# Fitting a nanobody to a mixed hydrophobic and charged surface

This site asks a binder to cover greasy helical side chains while accommodating the arginines, lysines and acids around them. It belongs to a pyridoxamine 5'-phosphate oxidase N-terminal domain-containing protein from Actinomycetota.

Target sequence: MAIADEQFISFTTFRRSGEAVATPTWVVAVSDGRVGFWTAMDTGKTKRLAHTPRVLLQPSDRRGKVKDSTTPVEGTAEMVRSGALFDEVQGRVREKYGFMTKVTKVLSTLGPQGRKGLTYADTVVLVRLAEQAG

Starting nanobody: EVQLVESGGRLVRTGGSLRLSCAASGRTSGIDSNGWFRQAPGKEREVVAAIYRDGSFIWHADFVKGRFTISRDNAKNTVYLQMNSLKPEDTAVYYCAAEVLNPRRGRDKTYWGQGTQVTVSS

Folding the sequences together gives this model.
């Protein structure tokens, strides 16, 4: 099963020290052959990606426990916050994950509570996967 | 296919409590997540609470946090919304939703109940 067909992946980024940090994320296929997901810019993973674009992806459950009989796939990540690929991934995530995507974005609602400025999906991570079947 | 039936909506006083139920029937084994939504007259439908079937994630909107609690009884295929400290602003039709994941289609199916009216009087 391709990485983009998974519901969740363990997404590993690296500290400057080389220490690995894995977090569970969603994942979608991208039309340019990459995979992608959305996240918030002020997270540990986006801060680590700003200096170290190397990543590992592995199928997992929603809590990040990797699936038996799988191995991590290496990739190179970049972040985009606008443009055609940003919009594409935003749309594909909403299609794949349904109303739970509304849960992650609800804090930006302009209702009577006035919870403005909170955005859980202002950044798209695009990952080019390395060839593993060599 | 999944059918959802809400029950428990009624008229209550400000400060009162109410428990809504959402019974699921049909092909329920594919349900991955459940949610409660509400819609007041002239307003857009808004998400109130959500839960994954496996209990790994439970979420409540800030405007109900501390007052409402979503829960799920997997044996009964039933989702609940316990509503405490009710306010007139909580007056709405409450809808339950269930989402069935279908990764082969690239799209999930969302099922909705017909809604149950909650009215909170001052």
């Amino acid at each position: 099963m391709a990485i983009a067909d998974e519901q969740f992946i363990s997404f590993t980024t690296f500290r400057r020290s080389g220490e690995a940090v894995a977090t569970p994320t969603w994942v979608v296929a991208v039309s340019d052959g990459r995979v992608g997901f959305w996240t918030a810019m002020d997270t540990g993973k986006t801060k680590r990606l700003a200096h170290t674009p190397r990543v590992l992806l592995q199928p997992s459950d929603r809590r990040g426990k990797v699936k038996d009989s799988t191995t991590p796939v290496e990739g190179t990540a970049e972040m985009v916050r606008s443009g055609a690929l940003f919009d594409e991934v935003q749309g594909r995530v909403r299609e794949k994950y349904g109303f739970m995507t509304k849960v992650t974005k609800v804090l930006s609602t302009l209702g009577p509570q006035g919870r403005k400025g909170l955005t859980y999906a202002d950044t798209v991570v695009l990952v080019r996967l390395a060839e593993q079947a060599g | 296919e999944v059918q959802l039936v809400e029950s428990g909506g009624r008229l209550v006083r400000t400060g009162g409590s109410l428990r809504l139920s959402c019974a699921a029937s049909g092909r329920t084994s594919g349900i991955d997540s459940n949610g409660w939504f509400r819609q007041a007259p002239g307003k857009e439908r808004e998400v109130v609470a959500a839960i994954y079937r496996d209990g790994s994630f439970i979420w409540h909107a800030d405007f109900v946090k501390g007052r409402f609690t979503i829960s799920r009884d997997n044996a009964k295929n039933t989702v609940y919304l316990q509503m405490n400290s009710l306010k007139p602003e909580d007056t709405a039709v409450y809808y339950c939703a269930a989402e069935v994941l279908n990764p082969r289609r690239g799209r999930d199916k969302t099922y909705w109940g017909q809604g149950t009216q909650v009215t909170v009087s001052s």

Structures and outcomes alike are computed rather than measured, with each swap judged by how a prediction model rates the interface. Each candidate is built on the incumbent, the best design so far, and compared with it. Numbering is sequential along each chain, with no antibody scheme.

## CDR3 and CDR2 near target Q7 and R62

L101→H replaces a CDR3 leucine resting against target Q7. The candidate ranks lower. It yields no reliable pose, so contacts cannot explain the loss.

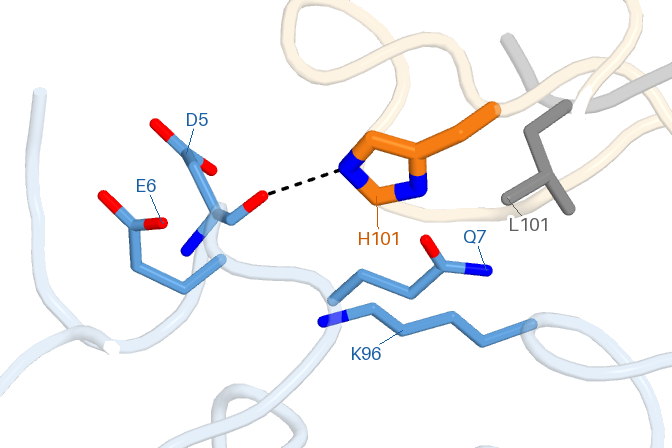
L101→H near target Q7 and K96, with the old side chain gray, the new one orange and target residues blue. Each close-up shows one of several predicted models, with close polar atoms joined by dashes; the text follows the consensus of the predictions, so the two can differ.

Y52→F removes the hydroxyl from a CDR2 ring lying against target R62 and M100. This is predicted to weaken binding. The hydroxyl may matter, but the modelled placement is too uncertain to show how.

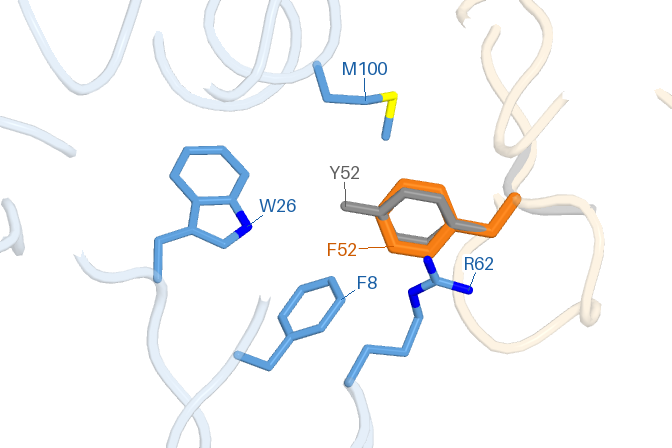
Y52→F laid onto the earlier pose, near target R62 and M100.

L101→W puts a larger aromatic in place of the leucine touching target Q7. It outperforms the start by a wide margin in silico and becomes the incumbent. The tryptophan keeps that contact and reaches target K96 and Y97, while binder D32 gains a hydrogen bond to target Q7. The broad indole probably spans a surface that leucine and histidine cannot.

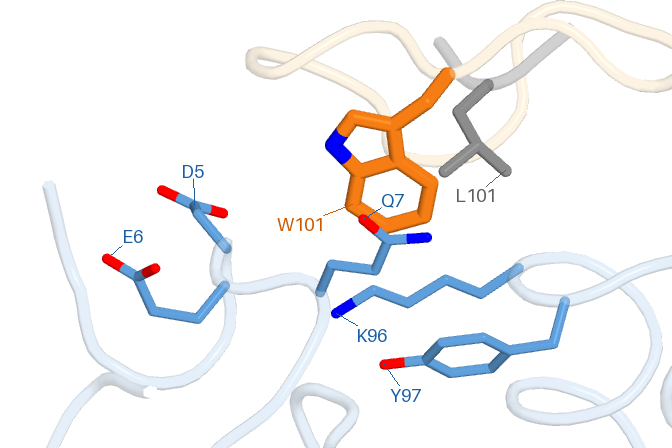
L101→W with target Q7, K96 and Y97.

P103→Y changes a CDR3 proline that only grazes target M1. The ranking is about level, so proline stays. Tyrosine merely brushes target M1 and K67, suggesting a peripheral position.

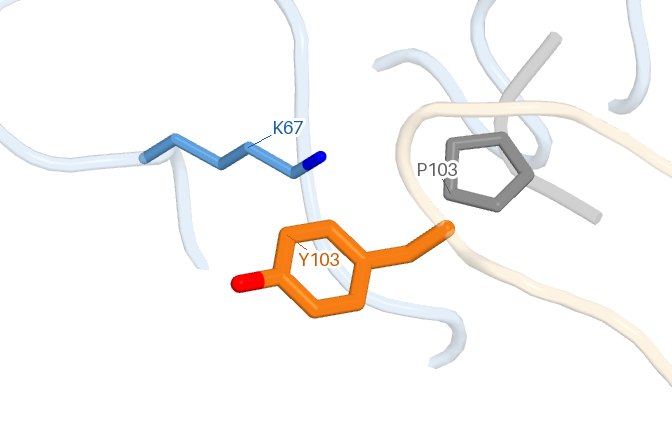
P103→Y near target K67, with the old binder laid onto the new pose.

S56→W + W59→D + D108→Y alters two loops. In CDR2, S56 hydrogen-bonds to target R62, and W59 contacts target V103 and T104; CDR3's D108 has no steady partner. The combination ranks higher, and all three swaps carry forward.

The pose shifts, setting W56 against target R62 and R63, and D59 against target L107. Binder Y108 lies against target Q7 and Y97, hydrogen-bonds to that glutamine, and pairs backbones with target K96. The added aromatic packing plausibly helps, though this comparison cannot divide the credit.

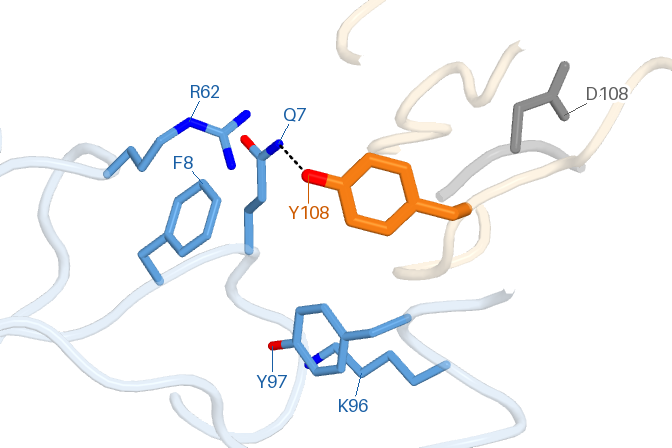
D108→Y near target Q7, K96 and Y97, with the old binder laid onto the new pose.

## Around target F99, M100 and the arginine pair

S29→D adds charge at a CDR1 position with no lasting target contact. Predicted binding is essentially unchanged, and serine stays. The aspartate finds no partner either, which probably explains the indifference.

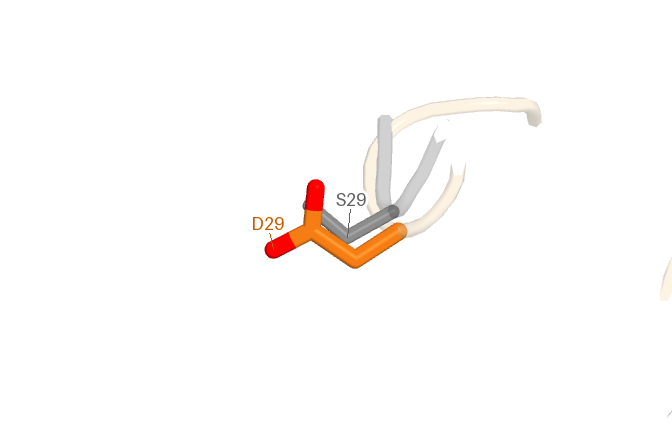
S29→D, with no target residue close enough to draw.

G35→H + Y52→R + G106→A involves all three loops. G35 skims target F99, G106 skims target D5 and K96, and Y52 now hydrogen-bonds to target R62 as well as touching target M100. The candidate underperforms badly in silico. H35 meets target F99 and A106 meets target D5, but R52 brings positive charge close to target R62. Repulsion is a plausible cause, as is crowding where the glycines were.

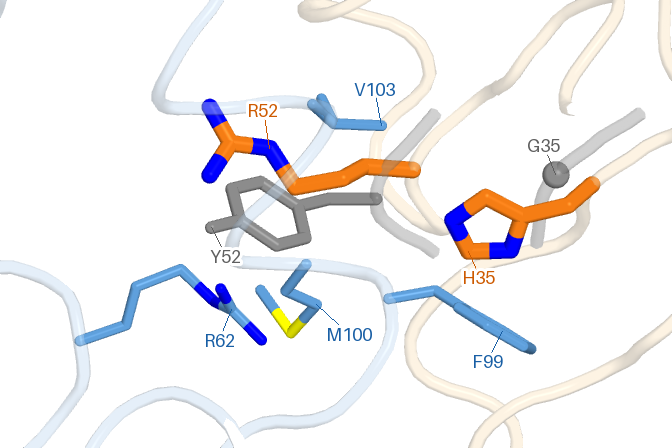
Y52→R and G35→H with target R62, F99 and M100.

Y52→R + D54→N + Y108→Q replaces the same tyrosine, a CDR2 aspartate now salt-bridged to target R63, and the ring beside target Q7 and Y97. It ranks far lower. R52 hardly reaches target M100, N54 loses the bridge, and Q108 lets go of target Q7. Lost rings and lost charge pairing may both contribute.

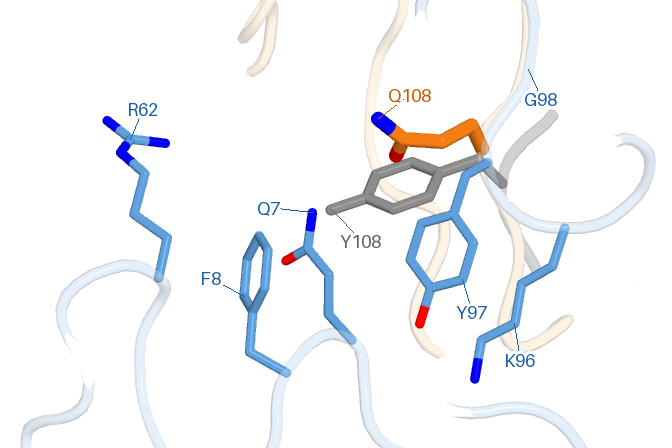
Y108→Q with target Q7, K96 and Y97.

S33→L enlarges a CDR1 residue touching target M100. The swap is predicted to weaken binding. Leucine adds contact with target F99, but binder D32 loses its salt bridge to target R62, and binder A50 leaves target M100. The extra bulk seems to displace useful neighbours.

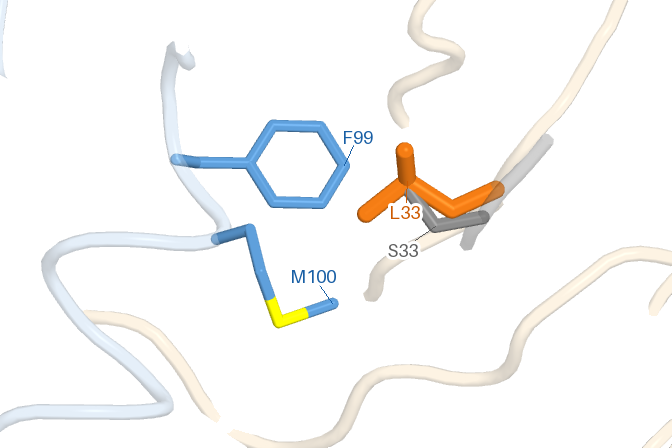
S33→L beside target F99 and M100.

D32→Y exchanges the CDR1 acid paired with target R62 for a ring. This one ranks much lower. Tyrosine leans on target F8 and R62, and binder D54 picks up a bridge to that arginine. Apparently neither makes up for the missing charge at position 32.

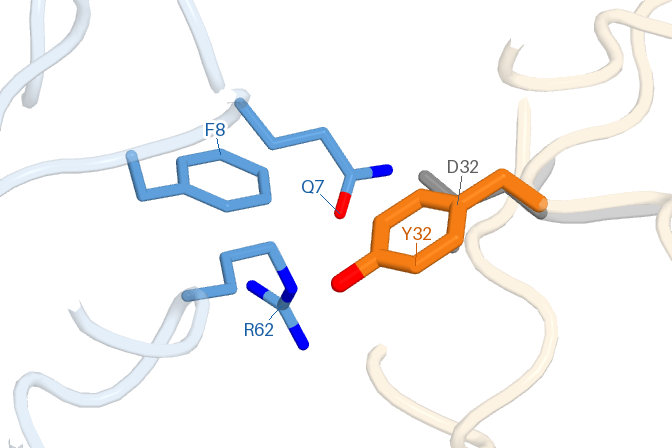
D32→Y with target Q7, F8 and R62.

E99→Y replaces a CDR3 glutamate that sits against target G98 and F99 and hydrogen-bonds to the latter's backbone. Binding is predicted to weaken sharply. The ring touches target F99 and M100, but the hydrogen bond disappears, and binder S33, A50 and F57 all lose target M100. Tyrosine likely both removes a polar anchor and crowds the methionine's pocket.

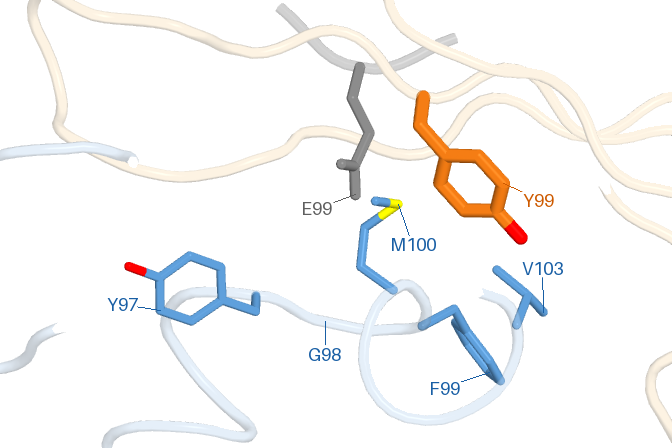
E99→Y beside target G98, F99 and M100.

D54→P substitutes proline for the acid bridging to target R63. It underperforms in silico. Proline touches both target arginines, but binder W56 loses target R63 and F57 loses target M100. Nonpolar contact appears a poor trade for charge pairing here, and proline may also constrain the loop.

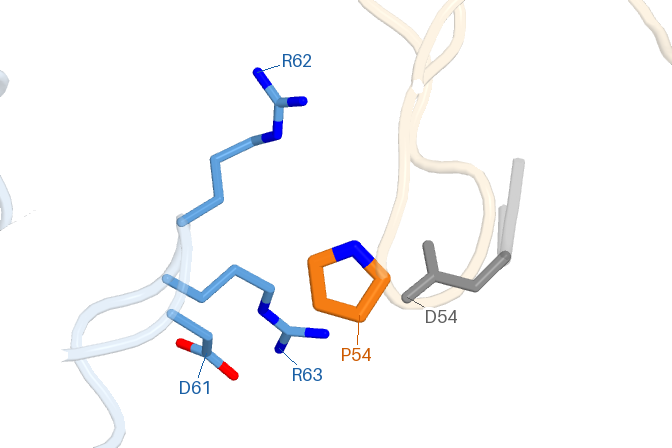
D54→P near target R62 and R63, with the old binder laid onto the new pose.

D54→Q + D59→Y + T110→L changes residues that contact target R63, L107 and F99, respectively. The candidate ranks below the incumbent. Q54 scarcely reaches the arginine, Y59 moves to target V103, and L110 in CDR3 stays on the phenylalanine. The missing salt bridge would fit the proline result, though the other swaps may share the blame.

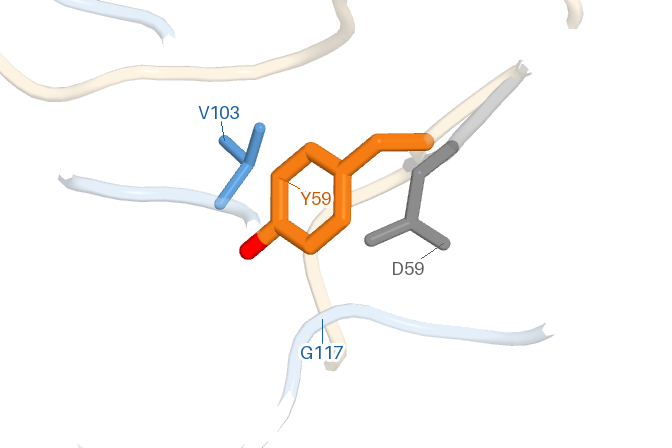
D59→Y near target V103 and G117, with the old binder laid onto the new pose.

## CDR3 along target E95 to M100

Y108→L puts an aliphatic side chain where tyrosine contacts target Q7, K96 and Y97. It underperforms heavily in silico. Leucine retains the backbone bond to target K96 and contact with target Y97, but loses target Q7. Hydrophobicity alone seems insufficient; a flat ring may fit this surface better.

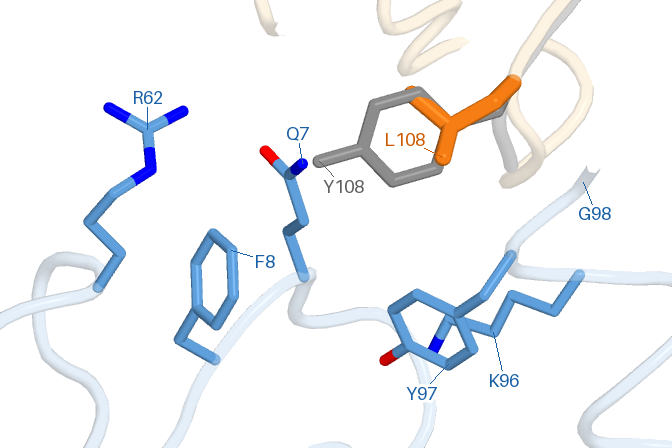
Y108→L with target Q7, K96 and Y97.

R107→H shortens a side chain that lies along target E95 and K96 and forms a salt bridge with the glutamate. The model predicts weaker binding. Histidine keeps only target K96, probably being too short and too weakly charged to hold the acid.

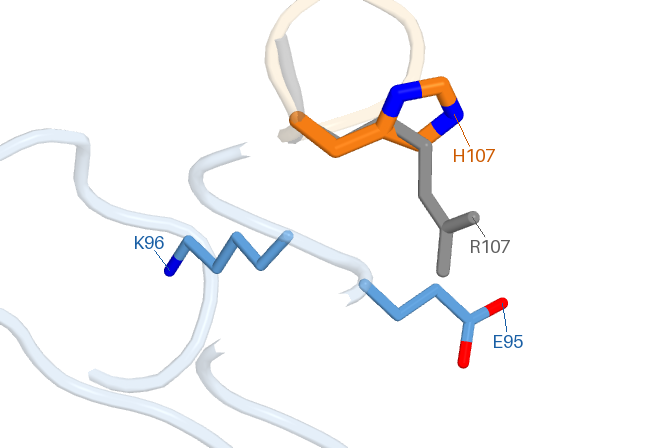
R107→H beside target E95 and K96.

Y108→F removes the hydroxyl from the tyrosine that hydrogen-bonds to target Q7. The two designs rank about equally, and tyrosine stays. Like leucine, phenylalanine keeps target K96 and Y97 and loses target Q7, so the contacts alone do not explain their different outcomes. The inference is that the aromatic ring matters and the hydroxyl is dispensable.

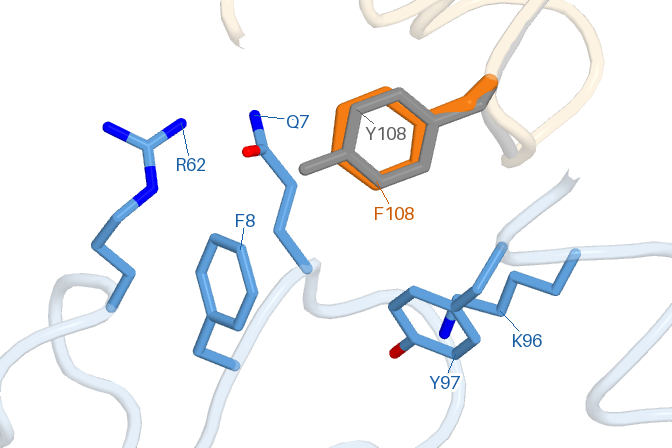
Y108→F with target Q7, F8, K96 and Y97.

E99→D trims one methylene from the acid that hydrogen-bonds to the backbone of target F99. This is predicted to strengthen binding, and the candidate becomes the incumbent. Aspartate bonds to the backbones of both target F99 and M100, and binder T110 gains a bond to the target F99 backbone. The shorter acid probably sits better against exposed amides at the start of the helix, much like a helix cap.

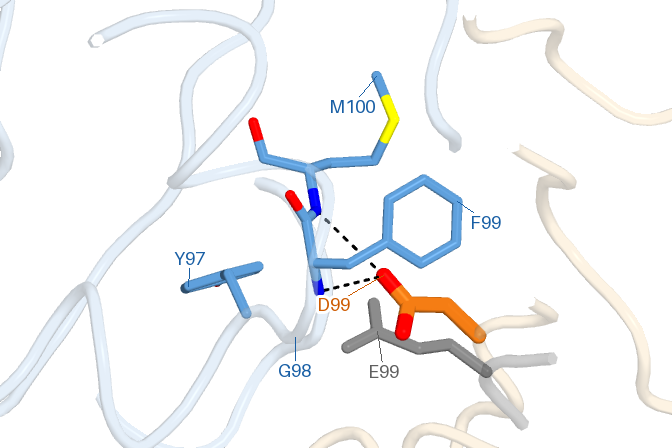
E99→D beside target G98, F99 and M100.

## The whole interface

The best design carries S56→W + W59→D + E99→D + L101→W + D108→Y. It ranks far above the start, with a confidently predicted interface.

Its sequence: EVQLVESGGRLVRTGGSLRLSCAASGRTSGIDSNGWFRQAPGKEREVVAAIYRDGWFIDHADFVKGRFTISRDNAKNTVYLQMNSLKPEDTAVYYCAADVWNPRRGRYKTYWGQGTQVTVSS

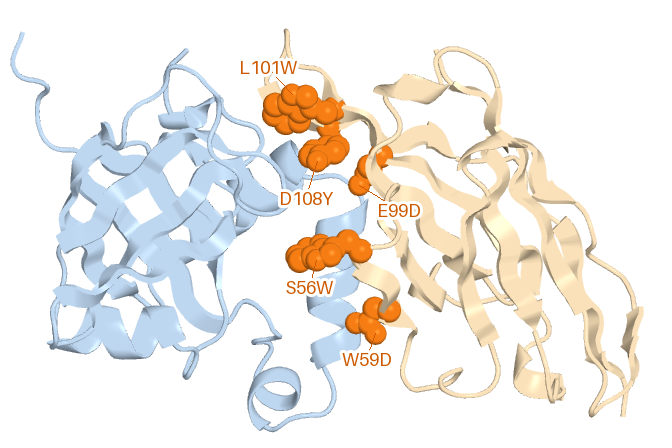
The final complex, with the target pale blue, the binder pale orange and side chains that differ from the start as orange spheres.

The predictions favor a short acid at binder position 99, facing the backbone of target F99 and M100. Binder F37, A50, F57, A97 and T110 cover those two hydrophobic side chains, alongside a small residue at 33. Near target Q7 and K96, the preference is for tryptophan at binder 101 and tyrosine or phenylalanine at 108.

Around the charged edge, the predictions favor binder acids at 32 and 54 facing target R62 and R63, tyrosine at 52, and arginine at 107 facing target E95. Binder positions 29 and 103 look tolerant, while the separate value of W56 and D59 is unresolved. The models argue against bulk at binder 33 or 99, losing the ring at 108, and trading salt bridges for packing. Arginine at 52 also looks unfavorable, though it appears only in combinations.